# Antibody mutations against the S4 domain of tyrosine–tRNA ligase

The surface this antibody Fv covers consists of a polar helix, the glycine-rich loop that follows it, and neighbouring strands and loops with both charged and hydrophobic side chains. It belongs to the S4 RNA-binding domain of tyrosine–tRNA ligase from Bartonella quintana.

Target sequence: AGLLALLVQAGLAKSNSEARRHIQGGGIRVNDQIIEDETCLILEEDINAQGIIKLSFGKKKHVLIKPL

Starting design: VH: QITLKESGPTLVKPTQTLTLTCTVSGFSLTDYNVHWIRQPPGKALEWLGVILFSGRKYYNAAFMSRLTITKDNSKNQVVLTMNNMDPVDTATYYCARDLDGIFYFDYWGQGTLVTVSS VL: DIQMTQSPSSLSASVGDRVTITCKASQDIDEMLAWYQQKPGKAPKLLIYDASTRFTGVPDRFSGSGYGTDFTFTISSLQPEDIATYFCQQDFDNPLTFGQGTKLEIK

Predicted complex (target, then binder):
């Protein structure tokens, strides 16, 4: 899935445009790694050892995603 | 207490290079982005560019050929360098912090007026 | 670049009046717009972001609305300390751009 759409679904952005700004502003991490590519895709390999993907905006906003 | 303060020359001759320093306090440059914005007298604000906490930079394309933004995290300083100054570059120059990567500016420096004239 | 056009350019009103300022974007910017207050010789202060969210510590009399291209800033009951220039700013795309400002005076 595309990172922009996932950020909107997770409530870390209100729209794809806002999600894009969040990435450009340096605020987005996936599994604690900063993502600078707004076209990034989230793949099965991004699922960590606990079966989750951690999305972050800034220092304080985190959402854990458990794919099914 | 969060503060930003611009310092540097207030008078520059045409063709010279302007160097302004923004000194920040109350937050770390490793956590927050800092922008440069200017306001020509009686005119709208103009965004010049940003240096992110990571060191990544974005510049307004209109100024990109003569603009450099750098920082020293340990000195709490962000530096604007602008080459080939012209009288139309006369403005109040501000540094400002954004809202966690959303480019709205919650804290601004007091601004410094730079006059470009012969 | 996205152009931000404000109206009116200046405005005179009495204490207690409801004041409305508009900002039009040259393209759809979703809700990605802020409003600032700037008093003479001072740096701007953020009042509203994301079109309608009041920044911390901003009095309830200040509000904003809009989506897309047409945005409105309102002071519900004008106070003497509200004398300032007000302007909008889009955060939709680089470069960030600002409206020309609306100078507000008290009659």
């Amino acid at each position: 899935a595309g990172l922009l759409a996932l950020l909107v679904q997770a409530g870390l952005a209100k729209s794809n445009s806002e999600a894009r700004r969040h990435i450009q502003g340096g605020g987005i991490r996936v599994n604690d790694q900063i993502i600078e590519d707004e076209t990034c895709l989230i793949l099965e390999e991004d699922i960590n050892a606990q079966g989750i993907i951690k999305l972050s905006f800034g220092k304080k906003k985190h959402v854990l995603i458990k794919p099914l | 207490q969060i503060t930003l303060k611009e310092s540097g020359p207030t008078l520059v001759k045409p063709t010279q290079t302007l160097t302004l320093t923004c000194t920040v306090s109350g937050f770390s440059l490793t956590d927050y982005n800092v922008h440069w914005i200017r306001q020509p007298p009686g005119k709208a604000l103009e965004w010049l560019g940003v240096i992110l906490f990571s060191g990544r930079k974005y510049y307004n394309a209109a100024f990109m050929s003569r603009l450099t933004i750098t920082k020293d995290n340990s000195k709490n300083q962000v530096v604007l360098t602008m080459n080939n100054m012209d009288p139309v570059d006369t403005a109040t120059y501000y540094c400002a912090r954004d809202l966690d990567g959303i480019f709205y500016f919650d804290y601004w420096g007091q601004g410094t007026l730079v006059t470009v004239s012969s | 670049d996205i152009q931000m056009t404000q109206s009116p350019s200046s405005l005179s009103a009495s204490v207690g009046d409801r004041v409305t300022i508009t900002c039009k974007a040259s393209q759809d910017i979703d809700e990605m717009l802020a409003w600032y207050q700037q008093k003479p010789g001072k740096a701007p202060k953020l009042l509203i972001y994301d079109a309608s969210t009041r920044f911390t510590g901003v009095p309830d009399r200040f509000s904003g609305s809009g989506y897309g291209t047409d945005f409105t800033f309102t002071i519900s009951s004008l106070q003497p300390e509200d004398i300032a220039t007000y302007f909008c700013q889009q955060d939709f795309d680089n470069p960030l751009t600002f409206g020309q400002g609306t100078k507000l005076e008290i009659k």

All structures and binding outcomes here are predictions from a computer model, not measurements. Binder residues are marked VH or VL and numbered sequentially along each chain, while unmarked residues belong to the target. Each trial mutates the template, the best design so far, and is compared with it.

1. VH Ser54 grazes Glu36, while VH Tyr58 rests against Gln24 and hydrogen-bonds to its backbone. What follows from VH Ser54Asn with VH Tyr58Asn? The pair is predicted to diminish binding and is dropped. No reliable pose emerges. Asparagine may be too short to replace the tyrosine, but either mutation could be responsible.

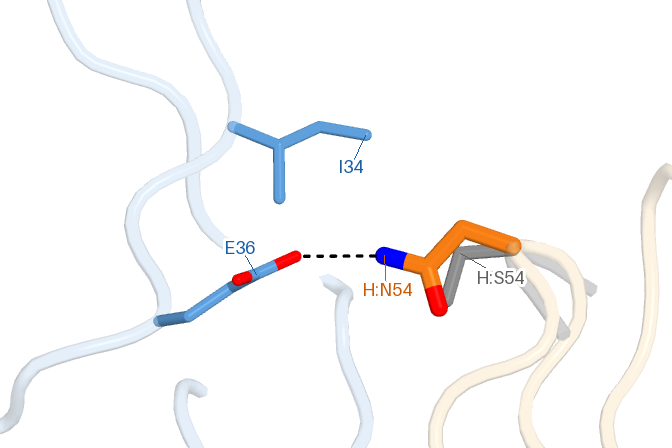
VH Ser54Asn near Ile34 and Glu36, with the old side chain gray, the new one orange and target residues blue. These views use one predicted model apiece and draw its polar contacts as dashes; the text counts only contacts that most of the models share.

2. VH Asn33 hydrogen-bonds to the Gly25 backbone, and VL Met32 lies across Ser17, Glu18 and Arg21. How does the design fare with VH Asn33Ser and VL Met32Ser? Together they are predicted to destabilize the complex, so the template stays. The new contacts are uncertain, though the smaller serines may leave gaps at either site.

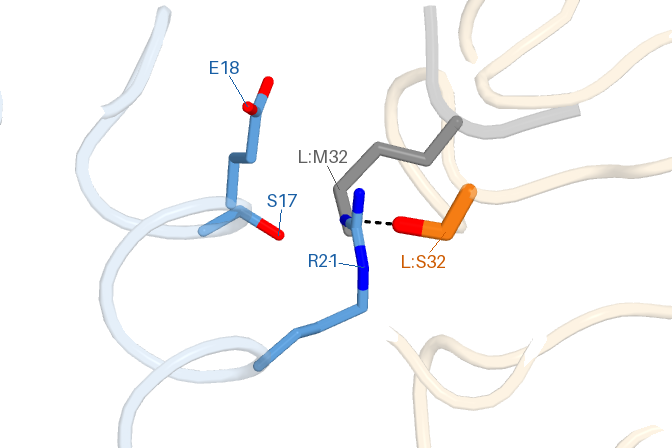
VL Met32Ser beside Ser17, Glu18 and Arg21.

3. VH Leu52 sits against Gly25, while VH Arg56 lies along Glu36 and hydrogen-bonds to its backbone. What do VH Leu52Ile and VH Arg56Gln do? This combination is predicted to be damaging and is set aside. The model cannot place it confidently. Altered branching against the glycine and loss of positive charge near the glutamate are both possible causes.

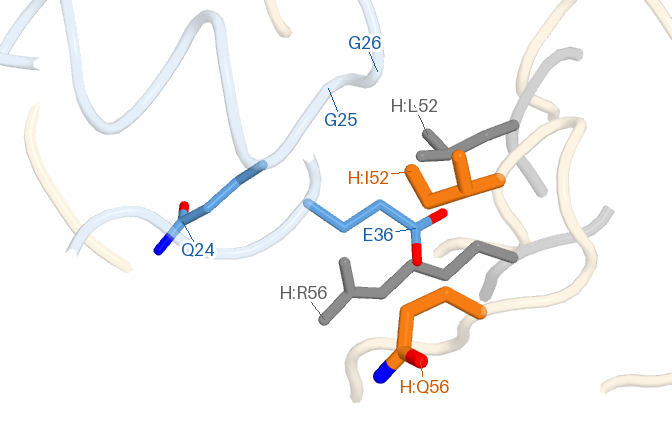
VH Leu52Ile and VH Arg56Gln with Gln24, Gly25, Gly26 and Glu36.

4. What happens when VH Arg56Tyr alone replaces that arginine against Glu36? Binding is predicted to diminish, and the arginine remains. There is no dependable structure to inspect, but a rigid, neutral ring may suit this acidic spot less than a flexible, positive side chain.

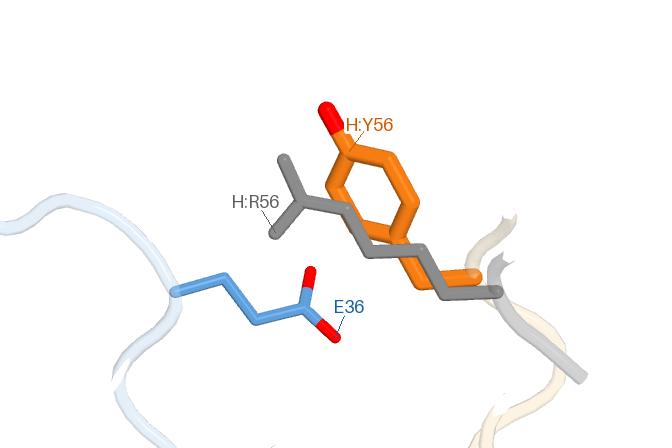
VH Arg56Tyr next to Glu36.

5. VL Met32 covers Ser17, Glu18 and Arg21, and VL Asp50 sits near the like charge of Glu18. What is the effect of VL Met32Thr with VL Asp50Glu? The prediction is a destabilized complex, and neither mutation is kept. With the pose unresolved, the cause is open: threonine may cover less of the helix, and glutamate preserves the potential repulsion.

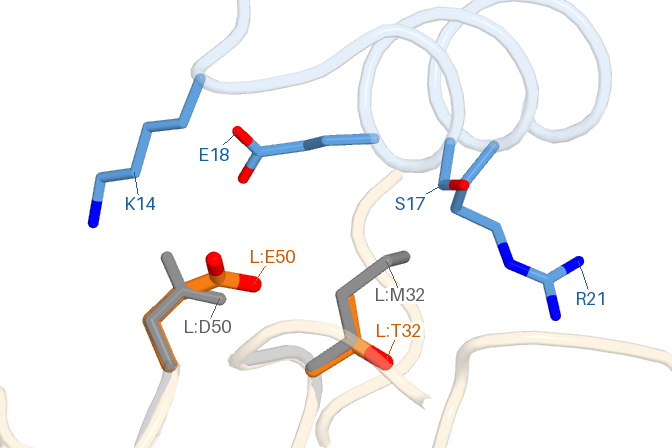
VL Met32Thr and VL Asp50Glu laid onto the template's pose, with Lys14, Ser17, Glu18 and Arg21.

6. VH Asn33 and VH Arg56 hydrogen-bond to the backbones of Gly25 and Glu36, respectively. How do VH Asn33Tyr and VH Arg56Tyr perform together? They are predicted to be damaging, leaving the template as it is. The geometry is uncertain. Since VH Arg56Tyr is unfavorable alone, this trial says little about VH position 33.

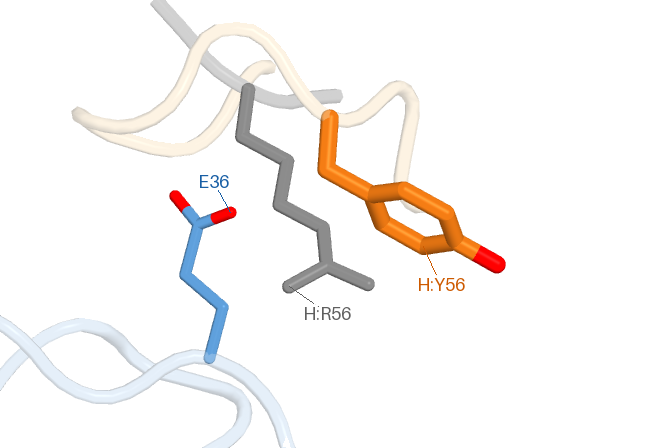
VH Arg56Tyr laid onto the template's pose beside Glu36.

7. VH Phe53 presses against Gly26 and Ile34. What comes of adding a hydroxyl through VH Phe53Tyr? The mutation is predicted to be tolerated, with no clear gain, and is not adopted. Its contacts cannot be assigned with confidence, although the retained aromatic ring could plausibly serve the same role.

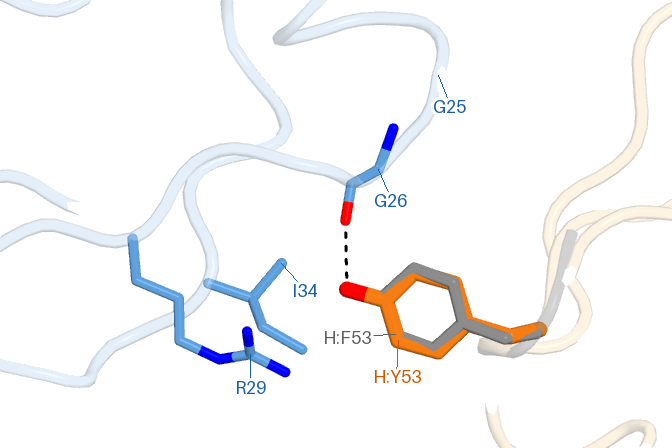
VH Phe53Tyr among Gly25, Gly26, Arg29 and Ile34.

8. VL Glu31 leans on Lys14 but also lies near the negative Glu18. Does VL Glu31Asn alter the balance? Predicted binding is essentially unchanged, and the template stands. The asparagine only brushes Lys14, so relief from repulsion may be offset by reduced contact with the lysine.

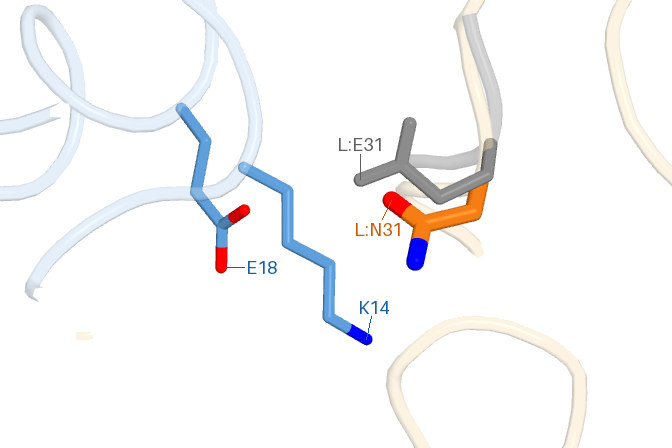
VL Glu31Asn with Lys14 and Glu18.

9. What about VL Glu31Asp, which shortens the same side chain by Lys14 and Glu18 while keeping its charge? It is predicted to be tolerated without benefit, so VL Glu31 stays. The aspartate forms a salt bridge with Lys14 yet remains close to Glu18. Attraction and repulsion may roughly cancel at this position.

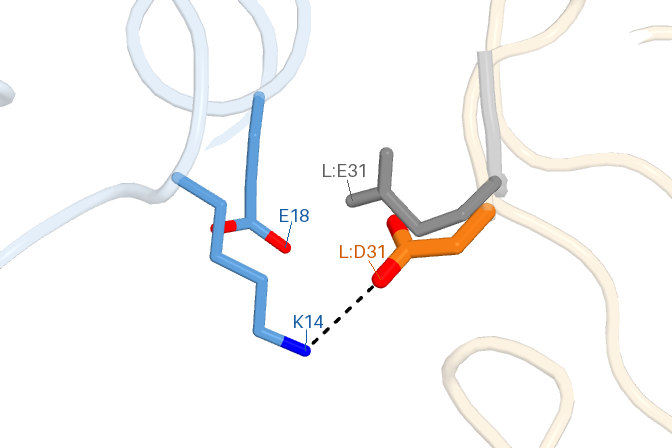
VL Glu31Asp with Lys14 and Glu18.

10. VL Asp91 lies against Arg21, forming a salt bridge and a hydrogen bond from its own backbone. What does VL Asp91Ser do? It is predicted to boost binding and enters the template. The serine keeps only the backbone bond, but the VL Phe92 backbone now also bonds to Arg21, and VH Phe103 gains contact with Gln24. A smaller side chain may let the helix settle in a way that outweighs the lost salt bridge.

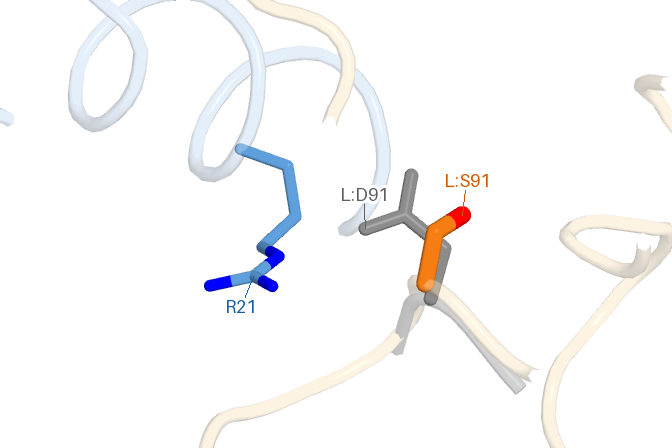
VL Asp91Ser beside Arg21.

11. In this template, VH Arg56 still hydrogen-bonds to the Glu36 backbone. How does VH Arg56Asn compare? It is predicted to destabilize the complex and is discarded. The asparagine does hydrogen-bond to Glu36, so a bond alone seems insufficient. Arginine's reach or charge probably matters, consistent with the glutamine and tyrosine trials.

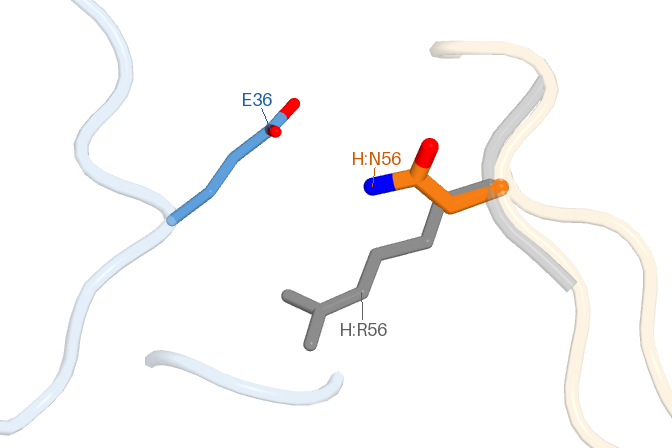
VH Arg56Asn next to Glu36.

12. VL Asp30 hydrogen-bonds to Ser15, near the start of the target helix. What results from VL Asp30Tyr? Predicted binding diminishes sharply, and the mutation is rejected. The model finds no convincing arrangement. The site may prefer a carboxylate that accepts hydrogen bonds, or it may lack room for a ring.

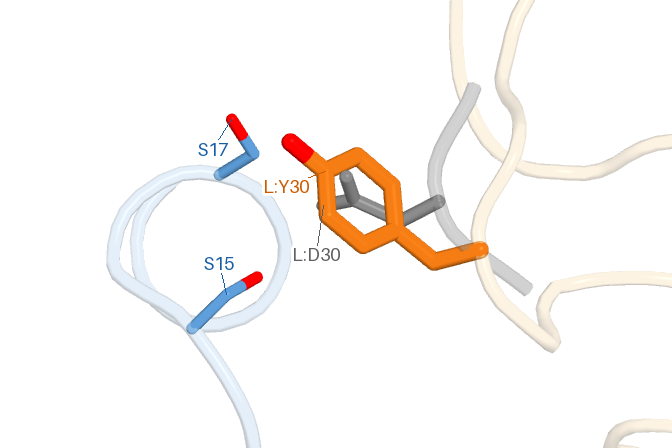
VL Asp30Tyr near Ser15 and Ser17.

13. VH Phe103 contacts Arg21, Gln24 and Gly25, while the VL Ser91 backbone bonds to Arg21. Where do VH Phe103Gln and VL Ser91Gln lead? The pair is predicted to be damaging and is not carried forward. Without a trustworthy pose or either mutation tested singly, lost aromatic packing and crowding around Arg21 both remain possible explanations.

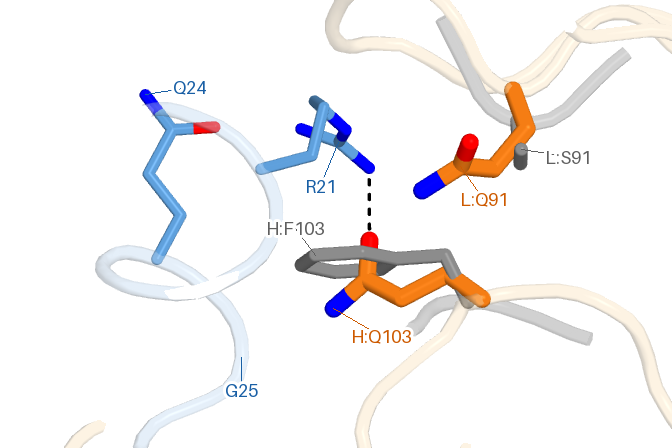
VH Phe103Gln and VL Ser91Gln with Arg21, Gln24 and Gly25.

14. VH Ser54 hydrogen-bonds to Glu36 in the current template. What does the extra methyl group of VH Ser54Thr bring? It is predicted to leave binding about the same, so the template is retained. The threonine only skims Ile34 and Glu36. Elsewhere, VH Phe103 loses Gln24 and VL Phe92 loses its backbone bond to Arg21. These contacts do not explain the neutral outcome.

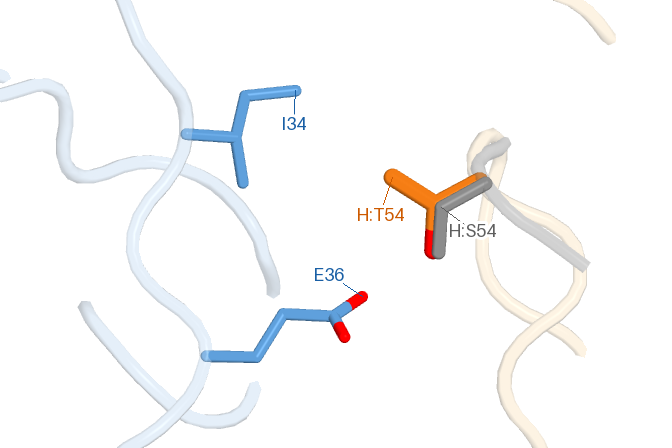
VH Ser54Thr near Ile34 and Glu36.

15. With VH Ser54 bonded to Glu36 and VL Asp30 to Ser15, what happens when VH Ser54Thr accompanies VL Asp30Glu? The combination is predicted to be advantageous, and both mutations join the template. The threonine rests on Ile34 and hydrogen-bonds to Glu36, while the glutamate bonds to Ser15 and Ser17. VL Met32 loses contact with Arg21. Because the threonine alone is neutral, the glutamate's longer reach probably makes the difference, although it may depend on its partner.

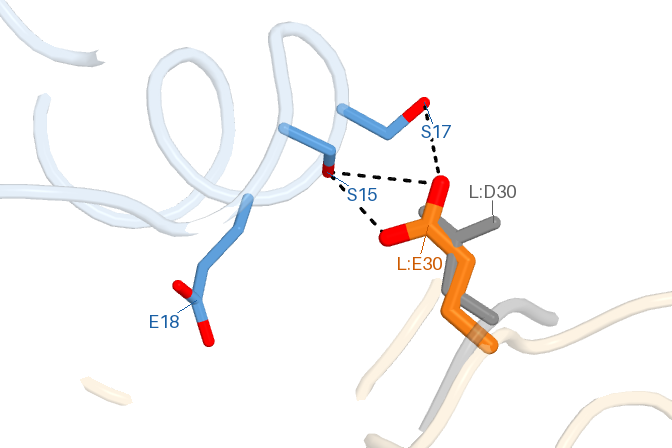
VL Asp30Glu with Ser15, Ser17 and Glu18.

16. VH Gly101 makes only faint contact with Arg21, His22 and Gly25. How does the complex respond to VH Gly101Tyr? The mutation is predicted to stabilize it and is kept. The tyrosine spreads over Gly25, Gly27, Phe57 and Gly58, and VH Arg56 again lies against Glu36. Glycines leave the target backbone exposed, which probably gives the ring a close-fitting surface beside Phe57.

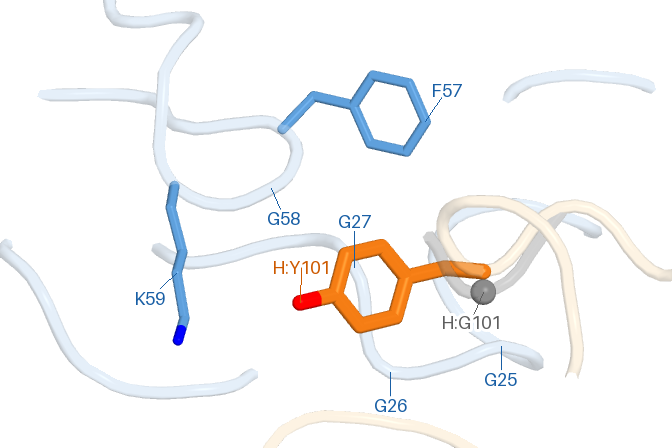
VH Gly101Tyr among Gly25, Gly26, Gly27, Phe57, Gly58 and Lys59.

The best design comes from trial 16 and carries VH Ser54Thr, VH Gly101Tyr, VL Asp30Glu and VL Asp91Ser. It is predicted to bind far better than the starting design, with a confidently modelled interface.

Final design: VH: QITLKESGPTLVKPTQTLTLTCTVSGFSLTDYNVHWIRQPPGKALEWLGVILFTGRKYYNAAFMSRLTITKDNSKNQVVLTMNNMDPVDTATYYCARDLDYIFYFDYWGQGTLVTVSS VL: DIQMTQSPSSLSASVGDRVTITCKASQDIEEMLAWYQQKPGKAPKLLIYDASTRFTGVPDRFSGSGYGTDFTFTISSLQPEDIATYFCQQSFDNPLTFGQGTKLEIK

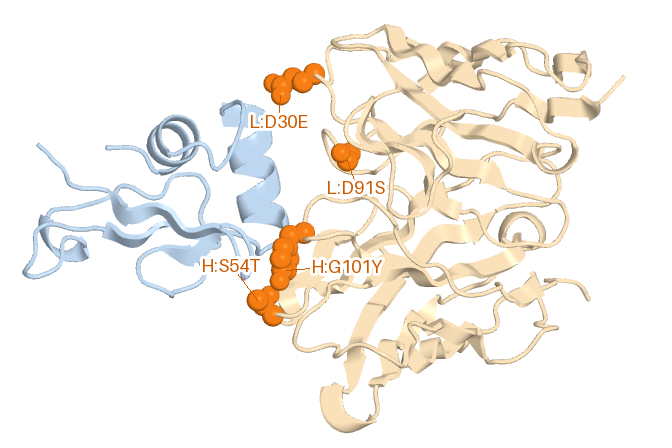
The final complex, with the target pale blue, the binder pale orange and side chains that differ from the start as orange spheres.

Over the target's glycine-rich center and its hydrophobic neighbours, the predictions favor aromatic and nonpolar side chains. VH Tyr101 has the most direct support, and VH Leu52, VH Phe53, VH Ile102 and VH Phe103 complete the modelled packing. Tyrosine is also tolerated at VH position 53. Around this patch, VH Asn33 and VH Tyr58 hydrogen-bond to the target backbone, and VH Asp31 forms a salt bridge with Lys59. Beside Glu36, the long, positive VH Arg56 is preferred.

Along the helix, the predictions favor a small serine at VL position 91, with Arg21 held by VL Asn94 and the backbones of VL Ser91 and VL Phe92. They also favor a glutamate at VL position 30 that reaches Ser15 and Ser17, at least alongside VH Thr54. VL position 31 accepts glutamate, aspartate or asparagine.

The predictions argue most strongly against tyrosine at VL position 30, and also against neutral replacements for VH Arg56. Small polar residues at VL position 32 and the tested replacements of VH Asn33, VH Leu52, VH Tyr58 and VH Phe103 warrant caution too, though that evidence comes only from paired mutations.